Nanobody substitutions against an actinomycete divalent cation tolerance protein

The site on this divalent cation tolerance protein from Actinomycetes posed a problem of mixed chemistry. Aromatic rings and prolines lay among charged side chains and exposed backbone groups, so a binder had to cover nonpolar surface while accommodating its polar neighbours. All structures and binding effects described here were computed, and none was measured.

Target sequence: MDTEVVEVVVTGPDAGWLAGYTRTLVEERLAACGHQLTAIRSVYRWEGAVHDDPEARVALHTRRSLVPALVARTRELHPYDVPCVLAVPVVGGDPDYLRWVLTETREPETREPETREPETGDP

Starting nanobody sequence: QLQLVESGGGLVQAGGSLRLSCTASGSTGIVGWFRQGPGKEREFVAYISKKGDTTYYADSVKGRFTISRDNAKNTLYLQMNSLKSEDTAVYYCAANAESRPLGFVWGKGTRVTVSS

Predicted complex (target, then binder):
């Protein structure tokens, strides 16, 4: 029942960084767009203490098949060692908007038709 | 505990240059610079990606400041050129500890004062 579109939530330490990051993903067609919020507070536990940091958040729209590539690219760019990058399924929406997201993102690489995989030797 | 030590701050005339350094105890990746001016909140200045090949700058410093890193020395640099009085601030480097999901460890800061 889910569409091929996902919303990917990313948080980061600063709105300026996050805006540049979003532009990079859109230019690389890993996301069709990003909707940025700048005034969030992140409350979390680390090393036995509760922290409260100002941060920013973006909601990216992309296709499900790109989630692994988007996560990998985020790990390359993000200033945090363990970044918040979470995909949330889109169960429906305006059909023209959903189509636009797919049009503006990289299509899955075409592979030969799947067949019964032979049990081949070592990797 | 993880500690960050900034150095290189000082008094400089407008139009001058300074180079800040930040060194971490241990192998934490130092990734960015922030600053806090008098009576202001801390603001982003520059980030560098973990590979060191992608940089991001606040609009107010683009073209004047350059962030770089020396992985062999576990050190982050901020080259500040064409300094203006509005660059007067305490400058902090930031690192995200290994396996930490968000937030930074901050250095003690180094003061930069730009006189007109």
């Amino acid at each position: 029942m889910d569409t091929e579109v996902v919303e990917v939530v990313v948080t980061g330490p600063d709105a300026g960084w996050l805006a540049g990051y979003t532009r990079t993903l859109v230019e690389e067609r890993l996301a069709a767009c990003g909707h940025q919020l700048t005034a969030i507070r992140s409350v979390y536990r680390w090393e036995g203490a509760v922290h409260d940091d100002p941060e920013a958040r973006v909601a990216l729209h992309t296709r499900r098949s790109l989630v692994p590539a988007l996560v990998a690219r985020t790990r390359e760019l993000h200033p945090y060692d363990v970044p918040c990058v979470l995909a949330v399924p889109v169960v429906g929406g305006d059909p023209d908007y959903l189509r636009w997201v797919l049009t503006e993102t990289r299509e899955p690489e075409t592979r030969e038709p799947e067949t019964r995989e032979p049990e081949t030797g070592d990797p | 505990q993880l500690q960050l030590v900034e150095s290189g701050g000082g008094l400089v005339q407008a139009g001058g240059s300074l180079r800040l350094s930040c060194t971490a105890s241990g192998s934490t990746g130092i990734v960015g610079w922030f600053r806090q001016g008098p009576g202001k909140e801390r603001e982003f200045v520059a980030y560098i990606s973990k590979k060191g090949d992608t940089t991001y700058y606040a609009d107010s410093v683009k073209g004047r400041f350059t962030i770089s890193r020396d992985n062999a020395k576990n050190t982050l640099y901020l080259q500040m050129n064409s300094l203006k009085s509005e660059d007067t601030a305490v400058y902090y480097c930031a690192a995200n500890a290994e396996s930490r999901p968000l937030g930074f460890v901050w250095g003690k800061g180094t003061r930069v004062t730009v006189s007109s």

Residues were numbered sequentially along each chain, without an antibody numbering scheme. Every substitution was in the nanobody, and each design was built from and compared with the baseline, the best design up to that point.

1. S99N/F104I altered CDR3, the third binding loop. The backbone of S99 had hydrogen-bonded to target D81, and F104 had rested against target P13, P79 and Y80. The design came out level with the baseline in the prediction and was not retained. N99 kept the backbone bond, whereas I104 reached only P13. New hydrogen bonds from binder T54 and Y56 may have offset the lost packing.

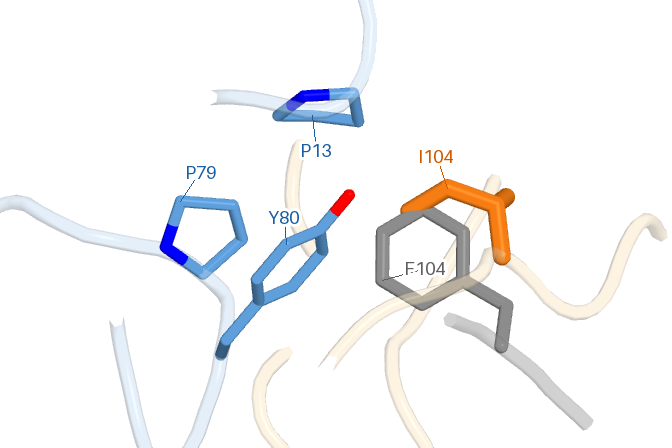
F104I beside target P13, P79 and Y80, with the old side chain in gray, the new one in orange and target residues in blue. Only one of the repeated predictions is pictured each time, with dashes for its possible hydrogen bonds; the text follows the consensus of the predictions, so the two can differ.

2. K50Y/R100M replaced two basic residues. K50, in CDR2, had formed a salt bridge with target D81 and bonded to the Y80 backbone, while R100 had engaged target Y44, W46 and the V82 backbone. In the prediction, this pair came out behind. No reliable binding geometry emerged, leaving the contribution of each substitution unknown.

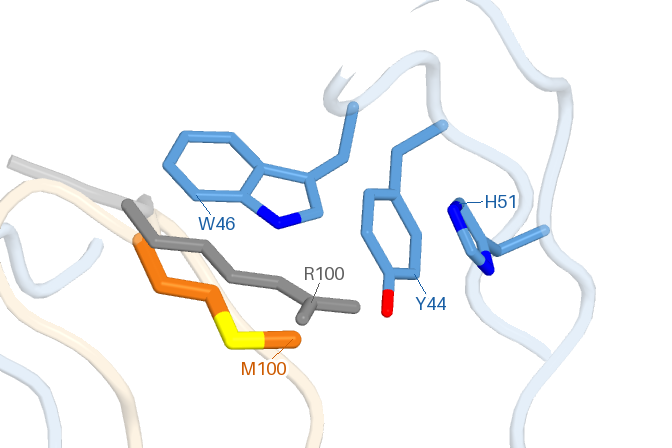
R100M with target Y44, W46 and H51.

3. Y56T/S99P changed a tyrosine flanking CDR2, which had lain against helical target residues W17 and G20, and the serine bonded to target D81. The design came out far behind in the prediction and could not be placed with confidence. Threonine covers less surface than tyrosine, and proline restricts the backbone and lacks an amide hydrogen, so either could have been responsible.

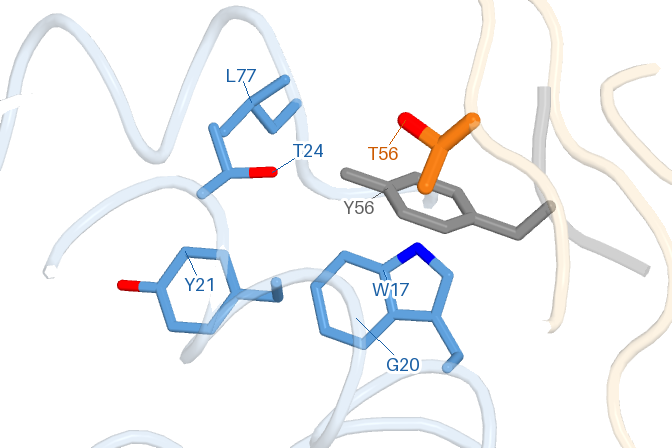
Y56T with target W17, G20, Y21 and T24.

4. S49N/K51R involved CDR2, where S49 had grazed target E76 and K51 had lacked a consistent partner. The predicted result was a tie, and the baseline stood. N49 likewise only brushed E76 and R51 found no lasting contact, suggesting that both side chains were peripheral in this complex.

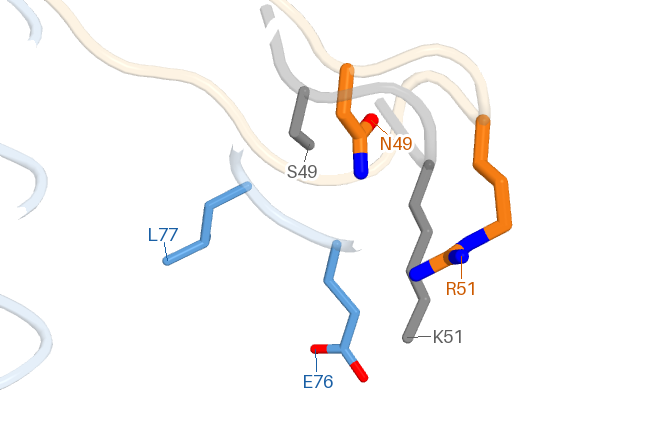
S49N/K51R near target E76 and L77.

5. K50T/Y56R exchanged the lysine that had bonded to target Y80 and D81 and the tyrosine that had covered target W17 and G20. It came out behind the baseline in the prediction. The modelled arrangement was too uncertain to assign contacts. Arginine may have suited the nonpolar helix face poorly, although its effect could not be separated from the loss of the lysine.

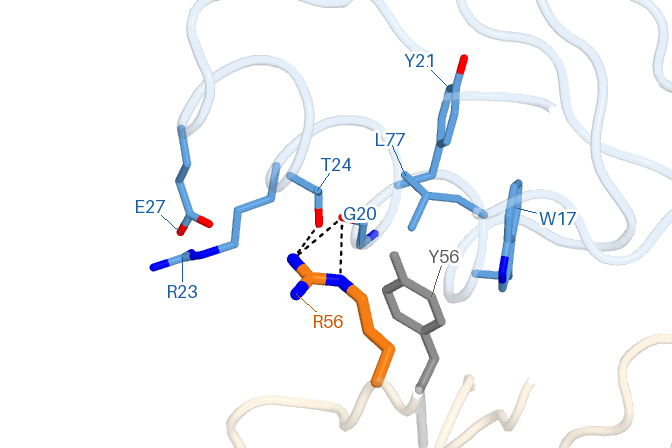
Y56R with target W17, G20, Y21, R23 and E27.

6. L102G/F104L reduced two hydrophobic side chains late in CDR3. L102 had contacted target Y44 and Y80, and F104 had contacted target P13, P79 and Y80. This design came out ahead in the prediction and became the baseline. The G102 backbone now hydrogen-bonded to Y44, while L104 touched only P13. Binder A97 and S99 also gained contacts with target W46, and binder T54 bonded to target R73. Removing bulk plausibly let the loop settle against the strand residues, though neither substitution was tested alone.

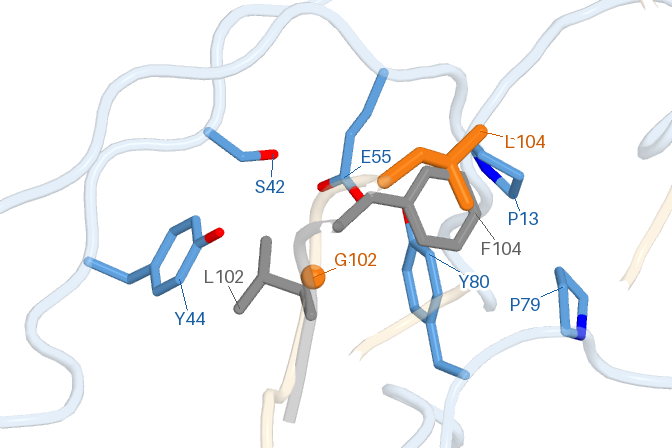
L102G/F104L among target P13, Y44, P79 and Y80.

7. Y47N/G103E combined changes at the start of CDR2 and in CDR3. Y47 had leaned on target W17 and L77 and bonded to the L77 backbone, while the G103 backbone had bonded to target Y80. The prediction put the design behind, with no dependable placement on the target. A charged side chain may have been hard to accommodate at the glycine position, but the cause remained unresolved.

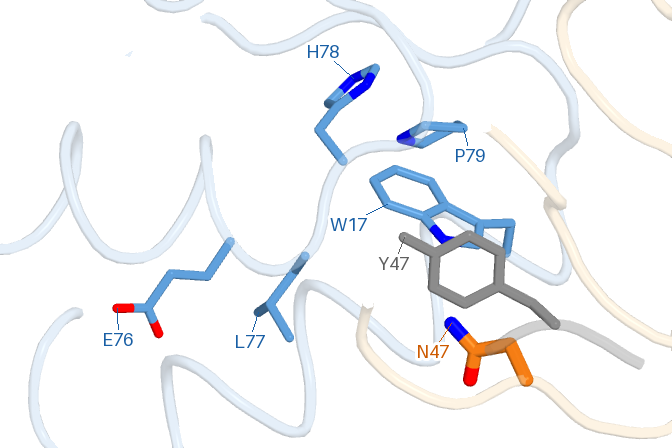
Y47N with target W17, L77 and P79.

8. E98P/S99D modified the middle of CDR3, where E98 had only skimmed target W46 and D81 and the S99 backbone had bonded to both. The design came out neither ahead nor behind in the prediction and was set aside. D99 preserved both bonds, and the P98 backbone bonded to W46. Repulsion between binder D99 and target D81 may have cancelled any benefit.

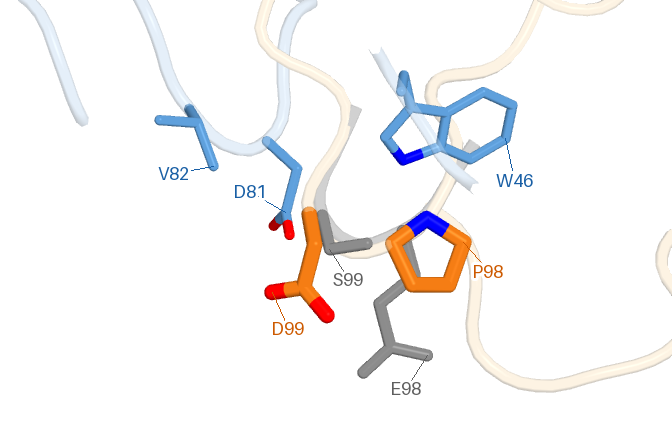
E98P/S99D beside target W46, D81 and V82.

9. R100M/G102A removed a charge and added a methyl group. R100 had hydrogen-bonded to target Y44 and H51, lain against W46 and formed a salt bridge with target D53; the G102 backbone had bonded to Y44. Predicted binding was essentially unchanged, so the baseline stayed. M100 kept only the W46 packing, while A102 retained the bond and added packing against Y44. Nonpolar coverage of W46 may therefore have mattered more than the charge at position 100.

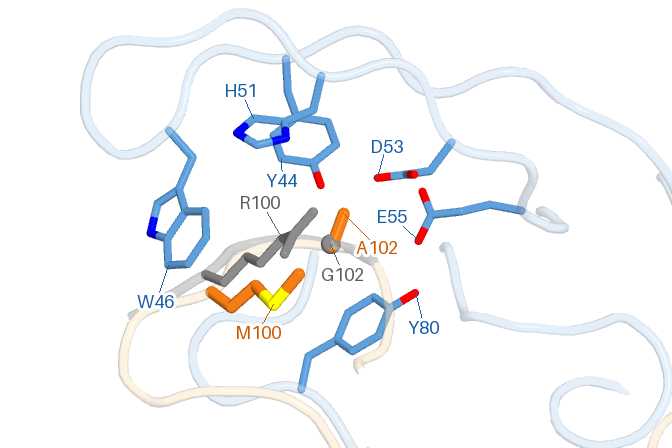
R100M/G102A with target Y44, W46, H51 and D53.

10. A97V/R100Q varied two residues that had touched target W46, the arginine also reaching target Y44, H51 and D53. The pair finished even with the baseline in the prediction and was not adopted. Both new side chains still met W46, and Q100 bonded to Y44 and, backbone to backbone, to target V82. The salt bridge again appeared dispensable when a long side chain remained.

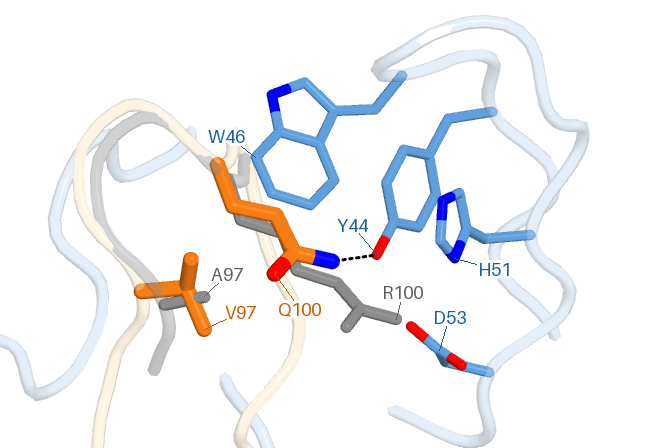
A97V/R100Q with target Y44, W46, H51 and D53.

11. N96W/P101E introduced a large ring and an acid into CDR3. N96 had touched target Y80 and bonded to the D81 backbone, and P101 had nestled against target Y44, W46 and V82. The design came out behind in the prediction. W96 contacted target P79 instead, E101 had no stable partner, and binder A97 and S99 lost their hold on W46. Either the added bulk or the missing proline could have displaced the loop.

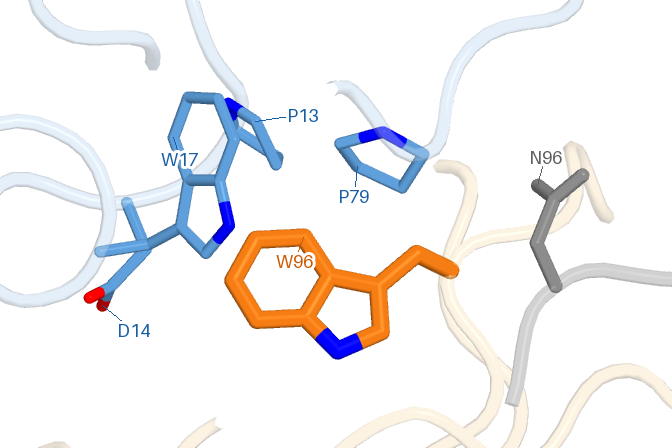
N96W near target P13, D14, W17 and P79, with the old binder superimposed on the new pose.

12. E98K/S99G reversed the charge of a residue at the fringe of target W46 and D81 and removed the side chain of one whose backbone had bonded to both. In the prediction it came out ahead, and both substitutions were carried forward. The contacts were unchanged and did not explain the gain. A more favorable charge near D81 and the backbone freedom of glycine were both possibilities.

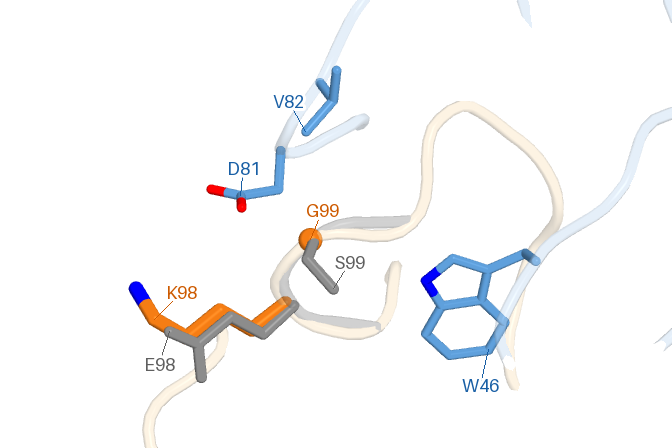
E98K/S99G beside target W46, D81 and V82.

13. N96D/G102L replaced the asparagine that had contacted target Y80 and D81 and restored leucine where the glycine backbone had bonded to target Y44. This combination fell behind the baseline in the prediction. D96 brought a negative charge close to D81. L102 contacted target Y44, Y80 and V82, but binder A97 and G99 lost contacts with target W46. Charge repulsion and renewed crowding of the loop may both have contributed.

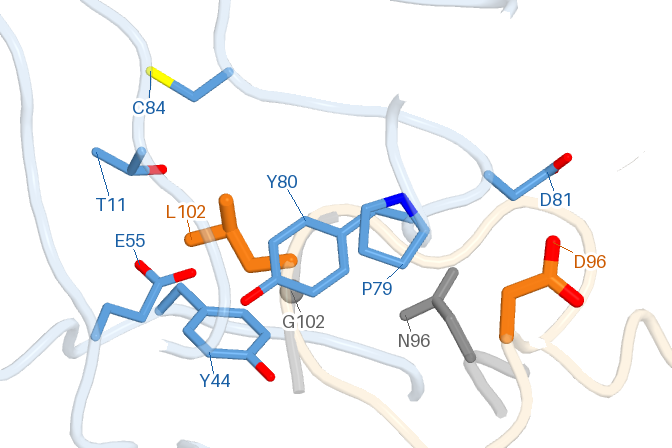
N96D/G102L among target Y44, P79, Y80 and D81.

14. G99S/R100G changed adjacent CDR3 residues. The G99 backbone had bonded to target W46 and D81, and R100 had spanned target Y44, W46, H51 and D53. The prediction placed the design far behind. S99 made only glancing contacts, G100 offered just a backbone bond to target V82, and binder G102 lost its bond to Y44. Since methionine and glutamine had been tolerated at position 100, uncovering W46 was a plausible cause, although G99S may have added to the loss.

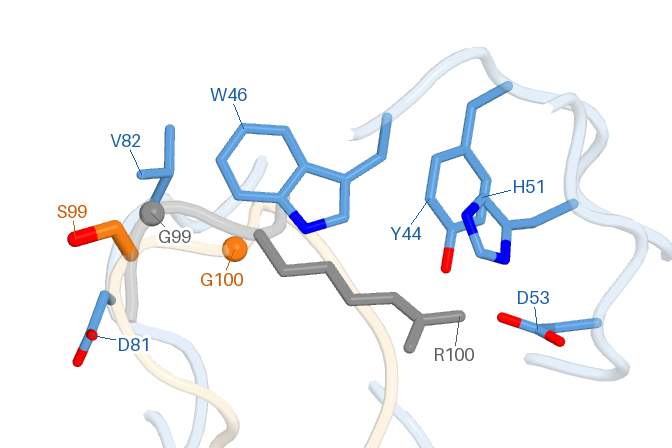
G99S/R100G with target Y44, W46, D81 and V82.

15. Y47N/N96S shortened two side chains. Y47 had contacted target W17, P79 and the L77 backbone, and N96 had contacted target Y80 and the D81 backbone. The design came out ahead in the prediction and replaced the baseline. N47 kept the W17 packing and L77 bond and added a hydrogen bond to W17, while S96 preserved the asparagine's contacts. Binder S49 and K50 gained contacts with target E76, suggesting that CDR2 had settled closer to that helix, though some contacts elsewhere were lost. Y47N had also appeared in design 7, so its accompanying substitution or the surrounding sequence evidently mattered.

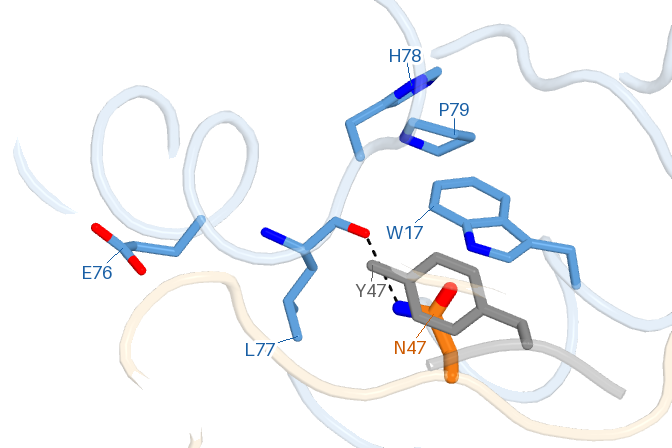
Y47N with target W17, E76, L77 and P79.

16. R100G/L104A truncated the arginine that had engaged target Y44, W46, H51 and V82 and the leucine that by then covered target P13, P79 and Y80. It came out far behind in the prediction. G100 retained only the backbone bond to V82, and A104 scarcely reached Y80. A new salt bridge between binder K51 and target E76 apparently could not compensate for the loss of packing on both patches.

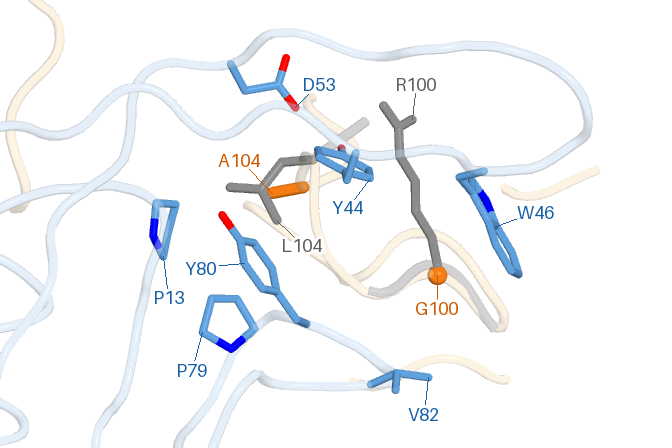
R100G/L104A among target P13, Y44, W46, P79 and Y80.

Design 15 was the best overall, carrying Y47N/N96S/E98K/S99G/L102G/F104L. It came out far ahead of the starting nanobody in the prediction, and its interface was modelled with confidence.

Final nanobody sequence: QLQLVESGGGLVQAGGSLRLSCTASGSTGIVGWFRQGPGKEREFVANISKKGDTTYYADSVKGRFTISRDNAKNTLYLQMNSLKSEDTAVYYCAASAKGRPGGLVWGKGTRVTVSS

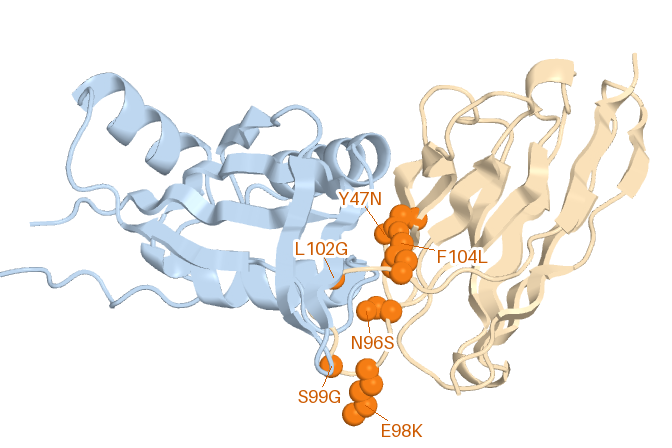
The whole final complex, with the target in pale blue, the binder in pale orange and side chains that differ from the start as orange spheres.

The predictions favored a binder that covered the target's rings while leaving room for backbone hydrogen bonds. In CDR3, this meant a long side chain at position 100 over target W46 (arginine, methionine or glutamine), proline at 101, glycine or alanine at 102 beside target Y44, and a hydrophobic residue such as leucine at 104 against target P13, P79 and Y80. A small, neutral polar residue at 96 and the K98/G99 pair suited the surroundings of target D81. On the helices, binder N47 and Y56 engaged target W17, binder residues 49 to 51 met target E76, and binder D53 and T54 bonded to target R73.

The predictions most strongly disfavored designs containing glycine at 100 or the Y56T/S99P pair. Designs that replaced K50, put arginine at 56 or tryptophan at 96, or placed an acid at 96, 101 or 103 also came out behind. Because substitutions were always made in pairs, these preferences for individual positions remained inferences.